Stepwise edits to an antibody Fv against a Hyphomonadaceae carrier domain-containing protein

Target: MSAREDRLSDIRMIVAHAIGLTPADMADEVDLLTTFTADWREIGTAITRIEEKYRVSIPMDEVGKNPTILSIYRATTHHANWPE

Starting Fv, numbered sequentially along each chain: VH: DVQLQESGPSLVKPSQTLSLTCSVTGDSVTKALWSWIRKFPGNRLEYMGYVLSPELIYYNPSLKSRISITRDTSKNQYYLDLNSVTTEDTATYYCANFKREYWGQGTLVTVSA VL: DIVLTQSPATLSVTPGNSVSLSCRASQSVDEFLHWYQQKSHESPRLLIKYATERHSGIPSRFSGSGSGTDFTLSINSVETEDFGMYFCQQRYDSPLTFGGGTKLEIK

In silico complex, binder last:
């Protein structure tokens, strides 16, 4: 797996656990709030865990009004200065 | 409080379609992860599938084209259809929501000539 | 499919004693291993989620440990209400699968 695929997989696992789901349940482009019935506290928990793992700071407004695993991944990529 | 209740026939003949309804109260079936699970004689549990959204439905490959899971948001129900049943489909069938961890009480369906 | 192997198949215990139930996965499931209890004529009841986290309302005598492929459910000071079937479930990859179960009997 590429470094991009590994990082996305790790973020998917962190988000799934934080919102009370599992990786087998997840679709990366699906709205976490409406489809997976997450709330903003659960999203905040996921972001905090990602920040701790990668030692970055991720503003909540950068995950979008309709947060997805991909939007969280993109925000993390930006603040961690990951390739792409 | 959220309650899930299975309903449908308790006896189905081989080659027919097994059809079950899960009625949900206290929550909306428009939310994700409304599942069907069955327990065979001998305590083996099998995850059958779920409905996540109109475009996202998962079926266990072991059931392949025999299974259909649908929902009716106006009635707040979701459904299991299992085609071409055999005596090996005899089991207790449960509806469940894994996000909230609610289970129906289960309904025994016997497939017998 | 990820196969979960539970042992022992049956475990007899005198109330007040402690027991451990094993679940082994055919491949790593990280922390995505859950434990259920099912008593006769009841629906499954979630005990432990994510290998180690007690579900809301579950007594502290239940605990889970492990990660990857080897998992343990521990019950300290078994009570008569604890007898029944115990199943592990992986939610790491589809299809979701369950172990074959361990029957806990009061000796």
């Amino acid at each position: 797996m590429s470094a991009r695929e590994d990082r996305l997989s790790d973020i998917r696992m962190i988000v799934a656990h934080a919102i009370g789901l599992t990786p087998a349940d997840m679709a990366d482009e699906v709205d976490l709030l409406t489809t997976f019935t997450a709330d903003w506290r659960e999203i905040g928990t996921a972001i905090t865990r990602i920040e701790e793992k990668y030692r970055v700071s991720i503003p909540m407004d950068e995950v979008g009004k309709n947060p997805t695993i991909l939007s969280i991944y993109r925000a993390t990529t930006h603040h961690a200065n990951w390739p792409e | 409080d959220v309650q899930l209740q299975e309903s449908g026939p308790s006896l189905v003949k081989p080659s027919q379609t097994l059809s079950l309804t899960c009625s949900v109260t206290g929550d909306s079936v428009t939310k994700a992860l409304w599942s069907w699970i069955r327990k065979f004689p001998g305590n083996r549990l099998e995850y059958m599938g779920y409905v996540l959204s109109p475009e996202l439905i998962y079926y266990n490959p072991s059931l392949k084209s025999r299974i259909s899971i649908t929902r009716d948001t106006s009635k707040n129900q979701y459904y299991l259809d299992l085609n071409s049943v055999t005596t090996e489909d005899t089991a207790t069938y449960y509806c469940a929501n894994f996000k909230r961890e609610y289970w129906g009480q289960g309904t025994l369906v016997t497939v017998s000539a | 499919d990820i196969v979960l192997t539970q042992s022992p198949a049956t475990l007899s215990v005198t109330p007040g004693n402690s027991v451990s139930l094993s679940c082994r996965a055919s491949q790593s499931v990280d922390e995505f291993l859950h434990w259920y209890q099912q008593k006769s004529h009841e629906s499954p009841r979630l005990l432990i989620k994510y290998a180690t986290e007690r579900h809301s309302g579950i007594p502290s005598r239940f605990s889970g440990s492990g990660s990857g492929t080897d998992f343990t459910l521990s019950i300290n000071s078994v009570e008569t209400e604890d007898f029944g079937m115990y199943f592990c479930q992986q939610r790491y990859d589809s299809p979701l699968t369950f172990g074959g179960g361990t029957k806990l009997e009061i000796k």

Every structure and binding effect described here was computed, not measured.

Step 1, heavy-chain K99→H in CDR-H3, was predicted to weaken binding, and the starting design remained the parent. Lysine had formed a salt bridge with target E42, hydrogen-bonded to the I19 backbone and lain against L21 and T37. Histidine kept only the L21 contact, probably because it is shorter and mostly uncharged.

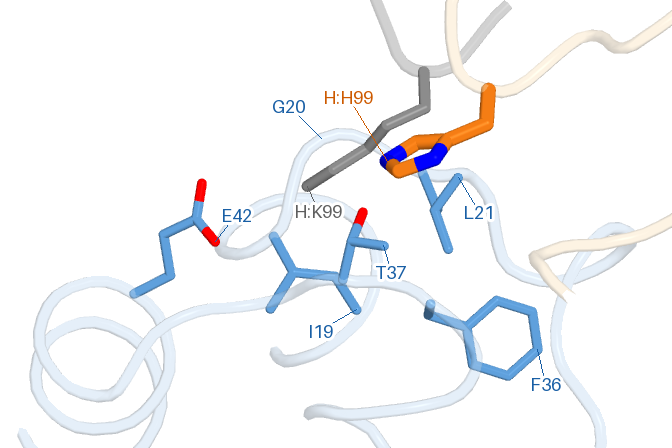
Heavy-chain K99→H near target I19, L21, T37 and E42, with the old side chain gray, the new one orange and target residues blue. Here and below, any dashes link polar atoms that lie close in one sampled model; the description keeps to bonds found in a majority of the models.

Step 2, heavy-chain Y50→R/K99→R, was predicted to strengthen binding and became the parent. In CDR-H2, Y50 had made no lasting contact, whereas R50 hydrogen-bonded to the target A24 backbone and paired with D25. R99 kept lysine's links to target I19, L21 and E42 and added hydrogen bonds to F36 and T37. Long, cationic donors seemed to suit these carboxylates and carbonyls, though neither edit was tested alone.

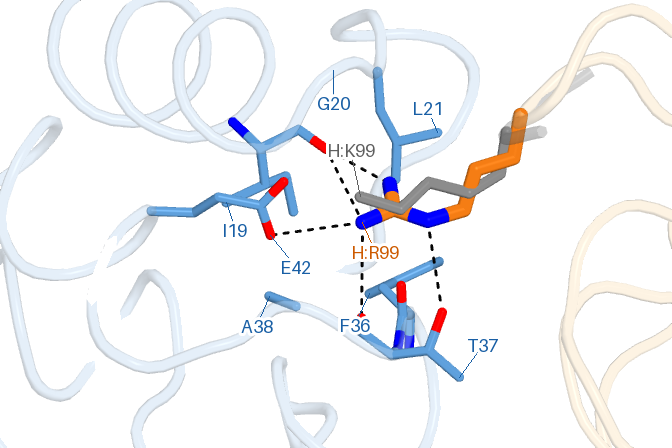
Heavy-chain K99→R with target I19, L21, F36, T37 and E42.

In step 3, light-chain Y50→T in CDR-L2 weakened predicted binding and was dropped. Tyrosine had rested on target H17 and L21 and hydrogen-bonded to the G20 and L21 backbone. Threonine, apparently too short, held none of these contacts, and light-chain E53 also lost its bond to target H17.

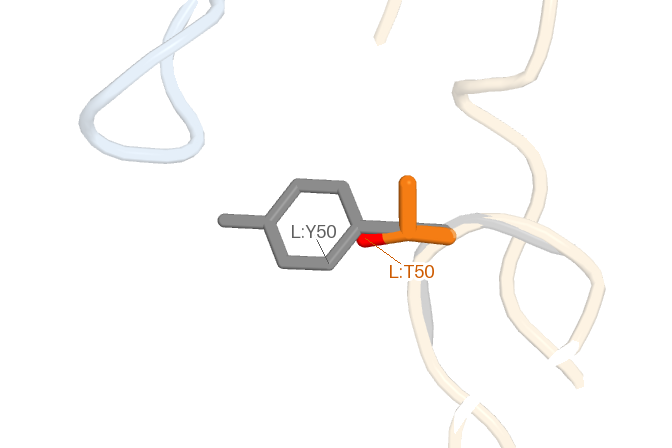
Light-chain Y50→T, with the old binder overlaid on the new pose and no target residue near enough to draw.

Step 4, light-chain F32→D in CDR-L1, was predicted to weaken binding greatly, so the parent stood. The ring had covered target M13, T22 and P23. Aspartate retained only T22, and although it hydrogen-bonded to H17, light-chain E31 and E53 both lost their bonds to that histidine. A small charged group was probably a poor cover for this largely nonpolar patch.

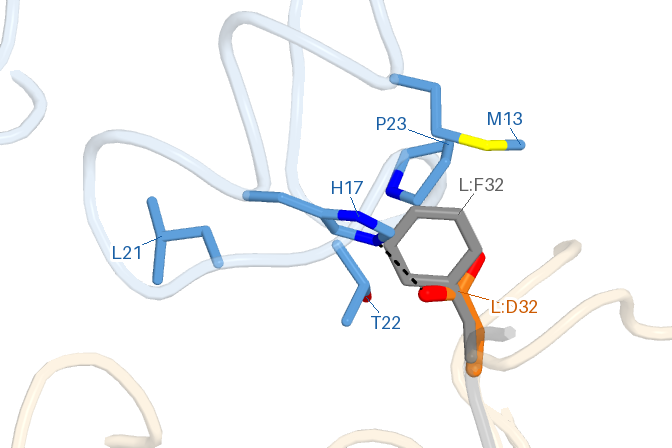
Light-chain F32→D with target M13, H17, T22 and P23.

Light-chain Y92→L in CDR-L3, step 5, left predicted binding about the same and was not kept. A backbone-to-backbone hydrogen bond with target A24 gave way to nonpolar contacts with M13 and P23, seemingly an even trade.

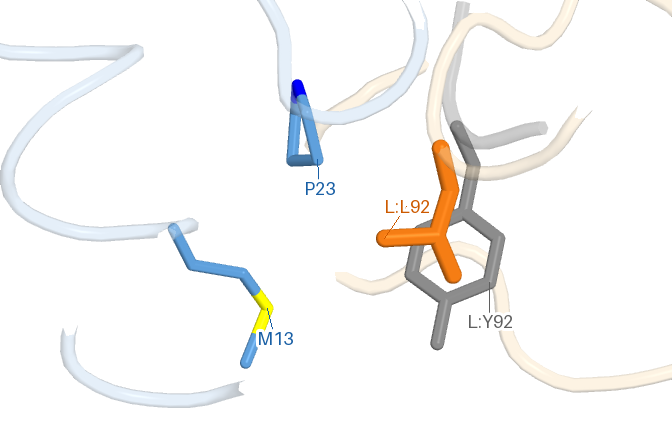
Light-chain Y92→L beside target M13 and P23.

Step 6, heavy-chain L33→I/L52→F, also made little difference to predicted binding and was set aside. In CDR-H1, I33 still touched target L21 but exchanged D25 for F36. In CDR-H2, F52 settled against target D25, T35 and F36, which leucine had only grazed. The fuller packing brought no evident benefit.

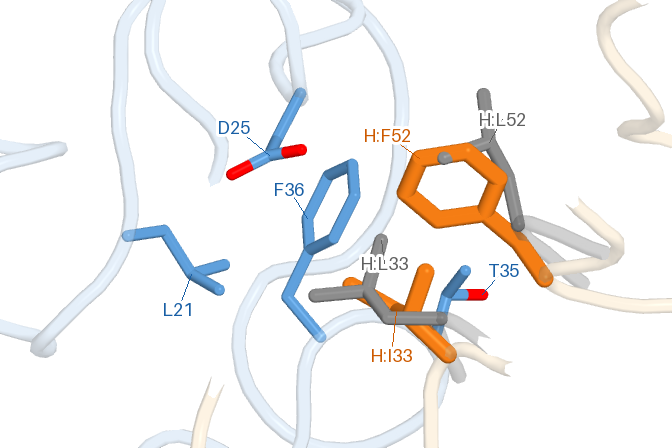
Heavy-chain L33→I/L52→F with target L21, D25, T35 and F36.

Step 7 combined heavy-chain L56→R with light-chain L96→F, was predicted to weaken binding and was discarded. The leucines had brushed target A27 and A24, respectively, and their replacements were just as loosely engaged, R56 near D25 and F36, and F96 near T22 and D25. Meanwhile light-chain Y50 lost its G20 hydrogen bond and L21 packing. The bulkier pair may have disturbed the fit, but their effects could not be separated.

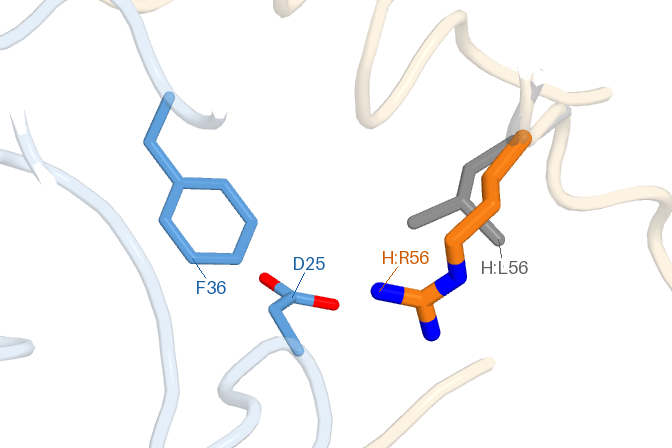
Heavy-chain L56→R near target D25 and F36, with the old binder overlaid on the new pose.

For step 8, light-chain R91→G in CDR-L3, the prediction was stronger binding, and this design became the parent. Glycine gave up arginine's packing on target T22 but kept both backbone hydrogen bonds, to T22 and A24. Elsewhere, heavy-chain R100 gained a salt bridge with target D25, and light-chain E31 and F32 closed onto H17, while heavy-chain R99 let go of L21 and the F36 and T37 backbone. Removing the long side chain plausibly let the target settle more comfortably.

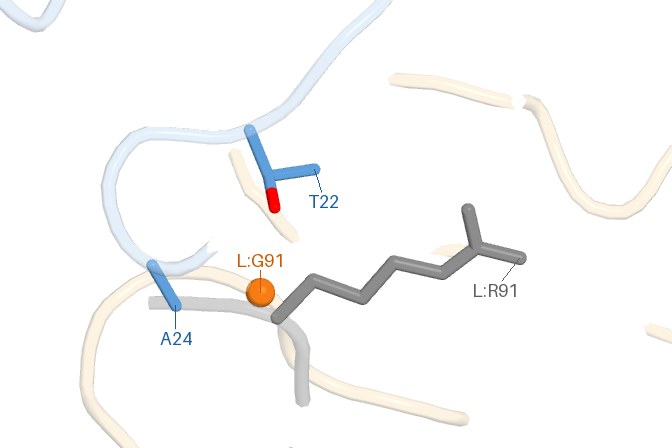
Light-chain R91→G beside target T22 and A24.

Step 9, light-chain Y50→H, was predicted to weaken binding sharply and was not adopted. Histidine still touched target H17 and G20 and bonded to the L21 backbone, but lost the G20 hydrogen bond and L21 packing. It formed its own bond to H17 while light-chain E31 lost one. The smaller ring may have fitted less well, though the contacts did not fully explain so large a drop.

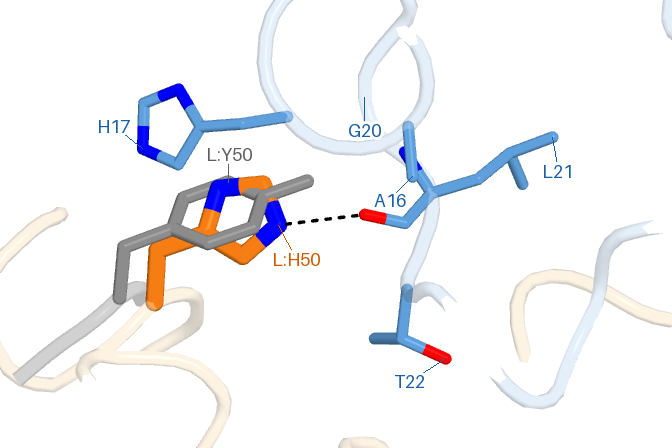
Light-chain Y50→H with target H17, G20 and L21.

Light-chain D30→Y in CDR-L1, step 10, was predicted to strengthen binding and was carried forward as the parent. Both residues lay against target M13, but an aromatic ring likely suited methionine's nonpolar side chain better than a carboxylate did. Light-chain Y92 also gained contact with target P23.

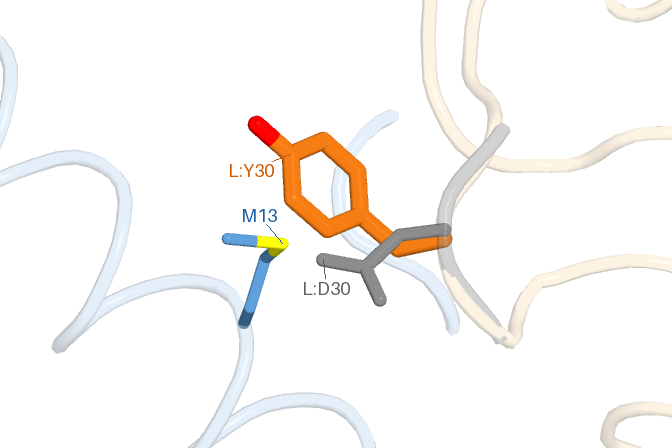
Light-chain D30→Y against target M13.

With step 11, light-chain Y50→F, predicted binding weakened and the parent was retained. Phenylalanine preserved the packing on target H17, G20 and L21 but made neither backbone hydrogen bond. Since the two residues differ only by a hydroxyl, this suggested that the ring alone was insufficient.

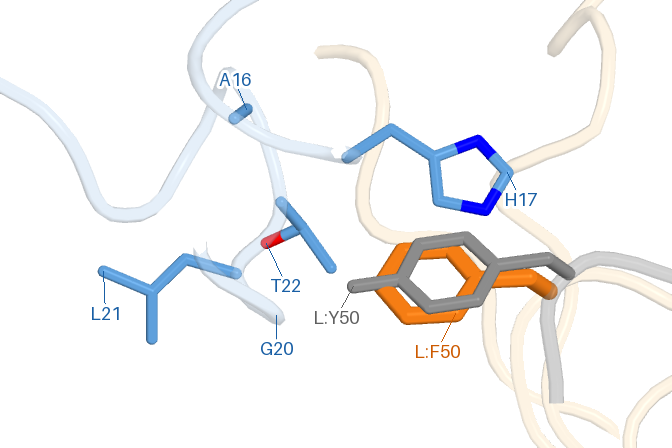
Light-chain Y50→F with target H17, G20 and L21.

Step 12, light-chain F32→V/Y92→L, was predicted to weaken binding severely and was dropped. Of the ring's contacts with target M13, H17, T22 and P23, V32 kept only P23, while L92 held M13 but lost P23. Y92→L had been neutral on an earlier parent, which pointed toward the missing ring at position 32 without isolating it.

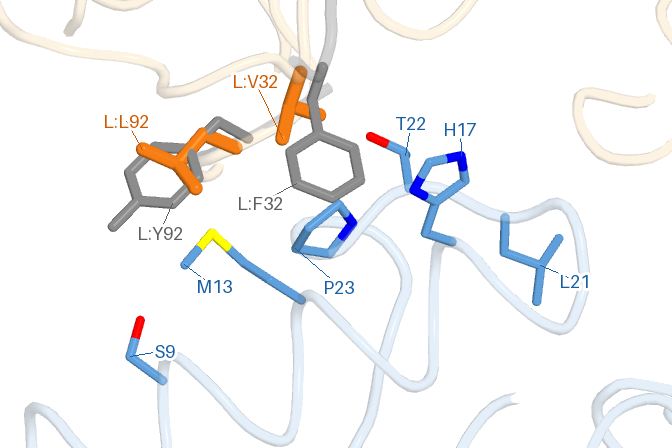
Light-chain F32→V/Y92→L with target M13, H17, T22 and P23.

Step 13, light-chain S94→F in CDR-L3, had no clear effect on predicted binding, and the parent stayed. Both side chains merely skimmed target A24, so the added ring apparently found little to cover.

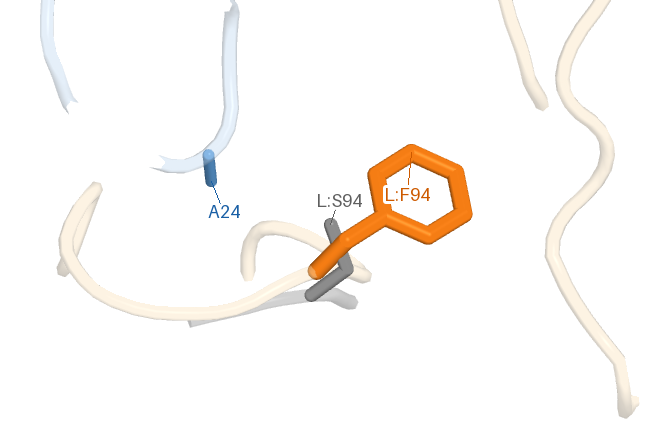
Light-chain S94→F near target A24.

In step 14, heavy-chain F98→Y in CDR-H3 left predicted binding essentially unchanged and was not taken up. Either ring rested on target L21, and the hydroxyl gained no target partner. Heavy-chain R50 regained its salt bridge with target D25, without apparent advantage.

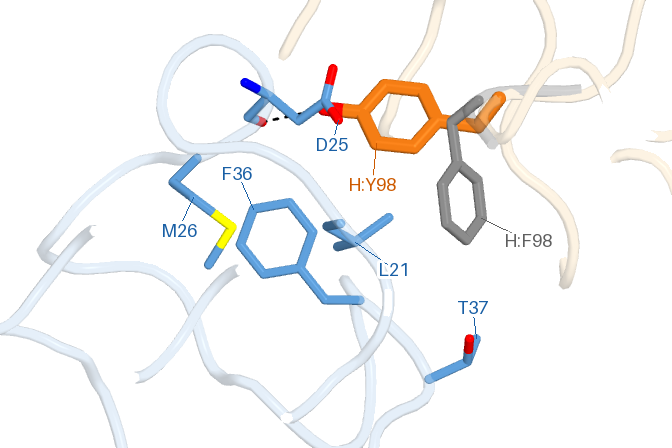
Heavy-chain F98→Y among target L21, D25, F36 and T37.

Step 15, heavy-chain R50→L, was predicted to weaken binding and was set aside. Arginine had hydrogen-bonded to the target A24 backbone, whereas leucine, with no side-chain donor, only brushed D25. This suggested that the site preferred a long, positive donor.

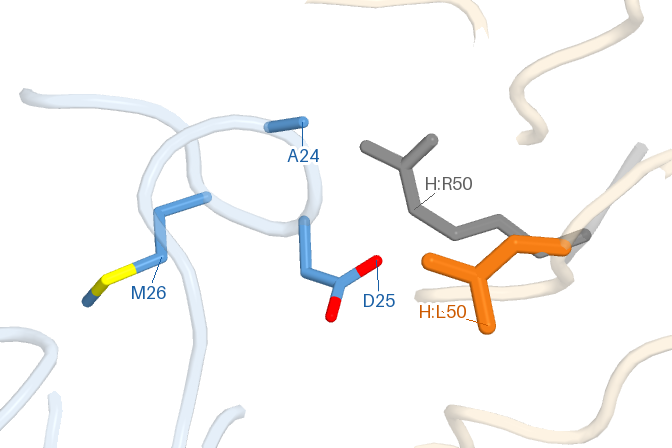
Heavy-chain R50→L beside target A24 and D25.

Step 16 joined heavy-chain R100→M in CDR-H3 with light-chain Y92→P; binding was predicted to weaken greatly, and the parent was kept. Neutral methionine lost the salt bridge to target D25 and made no stable contact. Proline stayed on target P23 but left M13, and may also have constrained the loop. Either edit could have caused the decline.

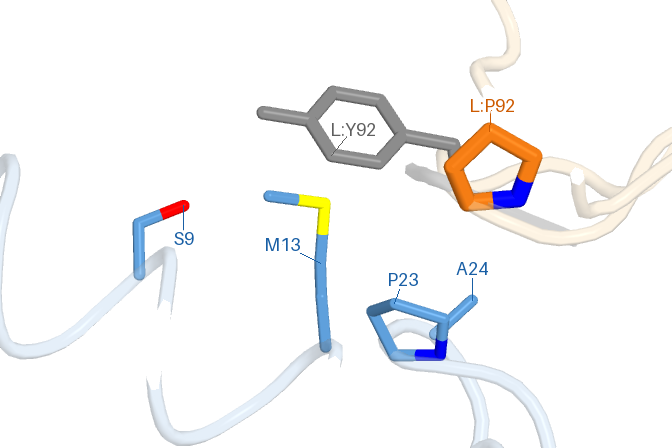
Light-chain Y92→P with target M13, P23 and A24.

The best design came from step 10 and carried heavy-chain Y50→R/K99→R and light-chain D30→Y/R91→G. It was predicted to bind far more strongly than the start, with a confidently modelled interface.

Final Fv: VH: DVQLQESGPSLVKPSQTLSLTCSVTGDSVTKALWSWIRKFPGNRLEYMGRVLSPELIYYNPSLKSRISITRDTSKNQYYLDLNSVTTEDTATYYCANFRREYWGQGTLVTVSA VL: DIVLTQSPATLSVTPGNSVSLSCRASQSVYEFLHWYQQKSHESPRLLIKYATERHSGIPSRFSGSGSGTDFTLSINSVETEDFGMYFCQQGYDSPLTFGGGTKLEIK

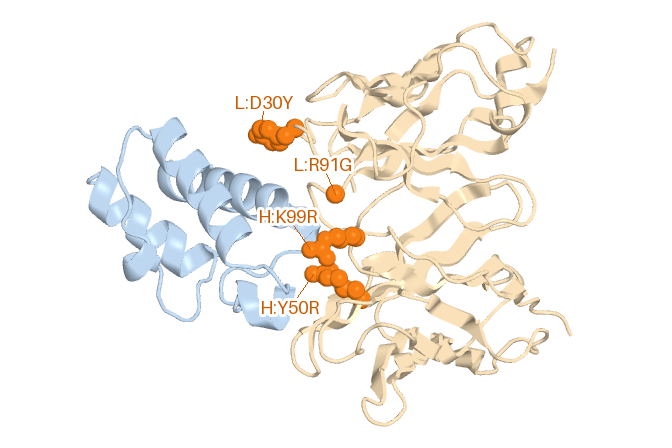
The final complex, with the target pale blue, the binder pale orange and side chains that differ from the start as orange spheres.

Overall, the predictions favored aromatic cover for the target's M13, H17 and P23 patch, supplied by light-chain Y30, F32 and Y92, although leucine had been tolerated at 92. Light-chain Y50 offered both a ring for packing and a hydroxyl for the target G20 and L21 backbone, with light-chain E31 and E53 bonding to H17 alongside. At light-chain 91, glycine was preferred to arginine, leaving the backbone to bond with target T22 and A24.

On the heavy chain, the predictions favored long, positive donors: R50 at the target A24 backbone, R99 at the I19 and G20 backbone and, less certainly, R100 at D25. They argued against small or charged residues at light-chain 32, any of the tested replacements for light-chain Y50, histidine at heavy-chain 99 and leucine at heavy-chain 50. Extra bulk at heavy-chain 52, 56 and 98 or light-chain 94 and 96 brought no predicted gain in the combinations tried.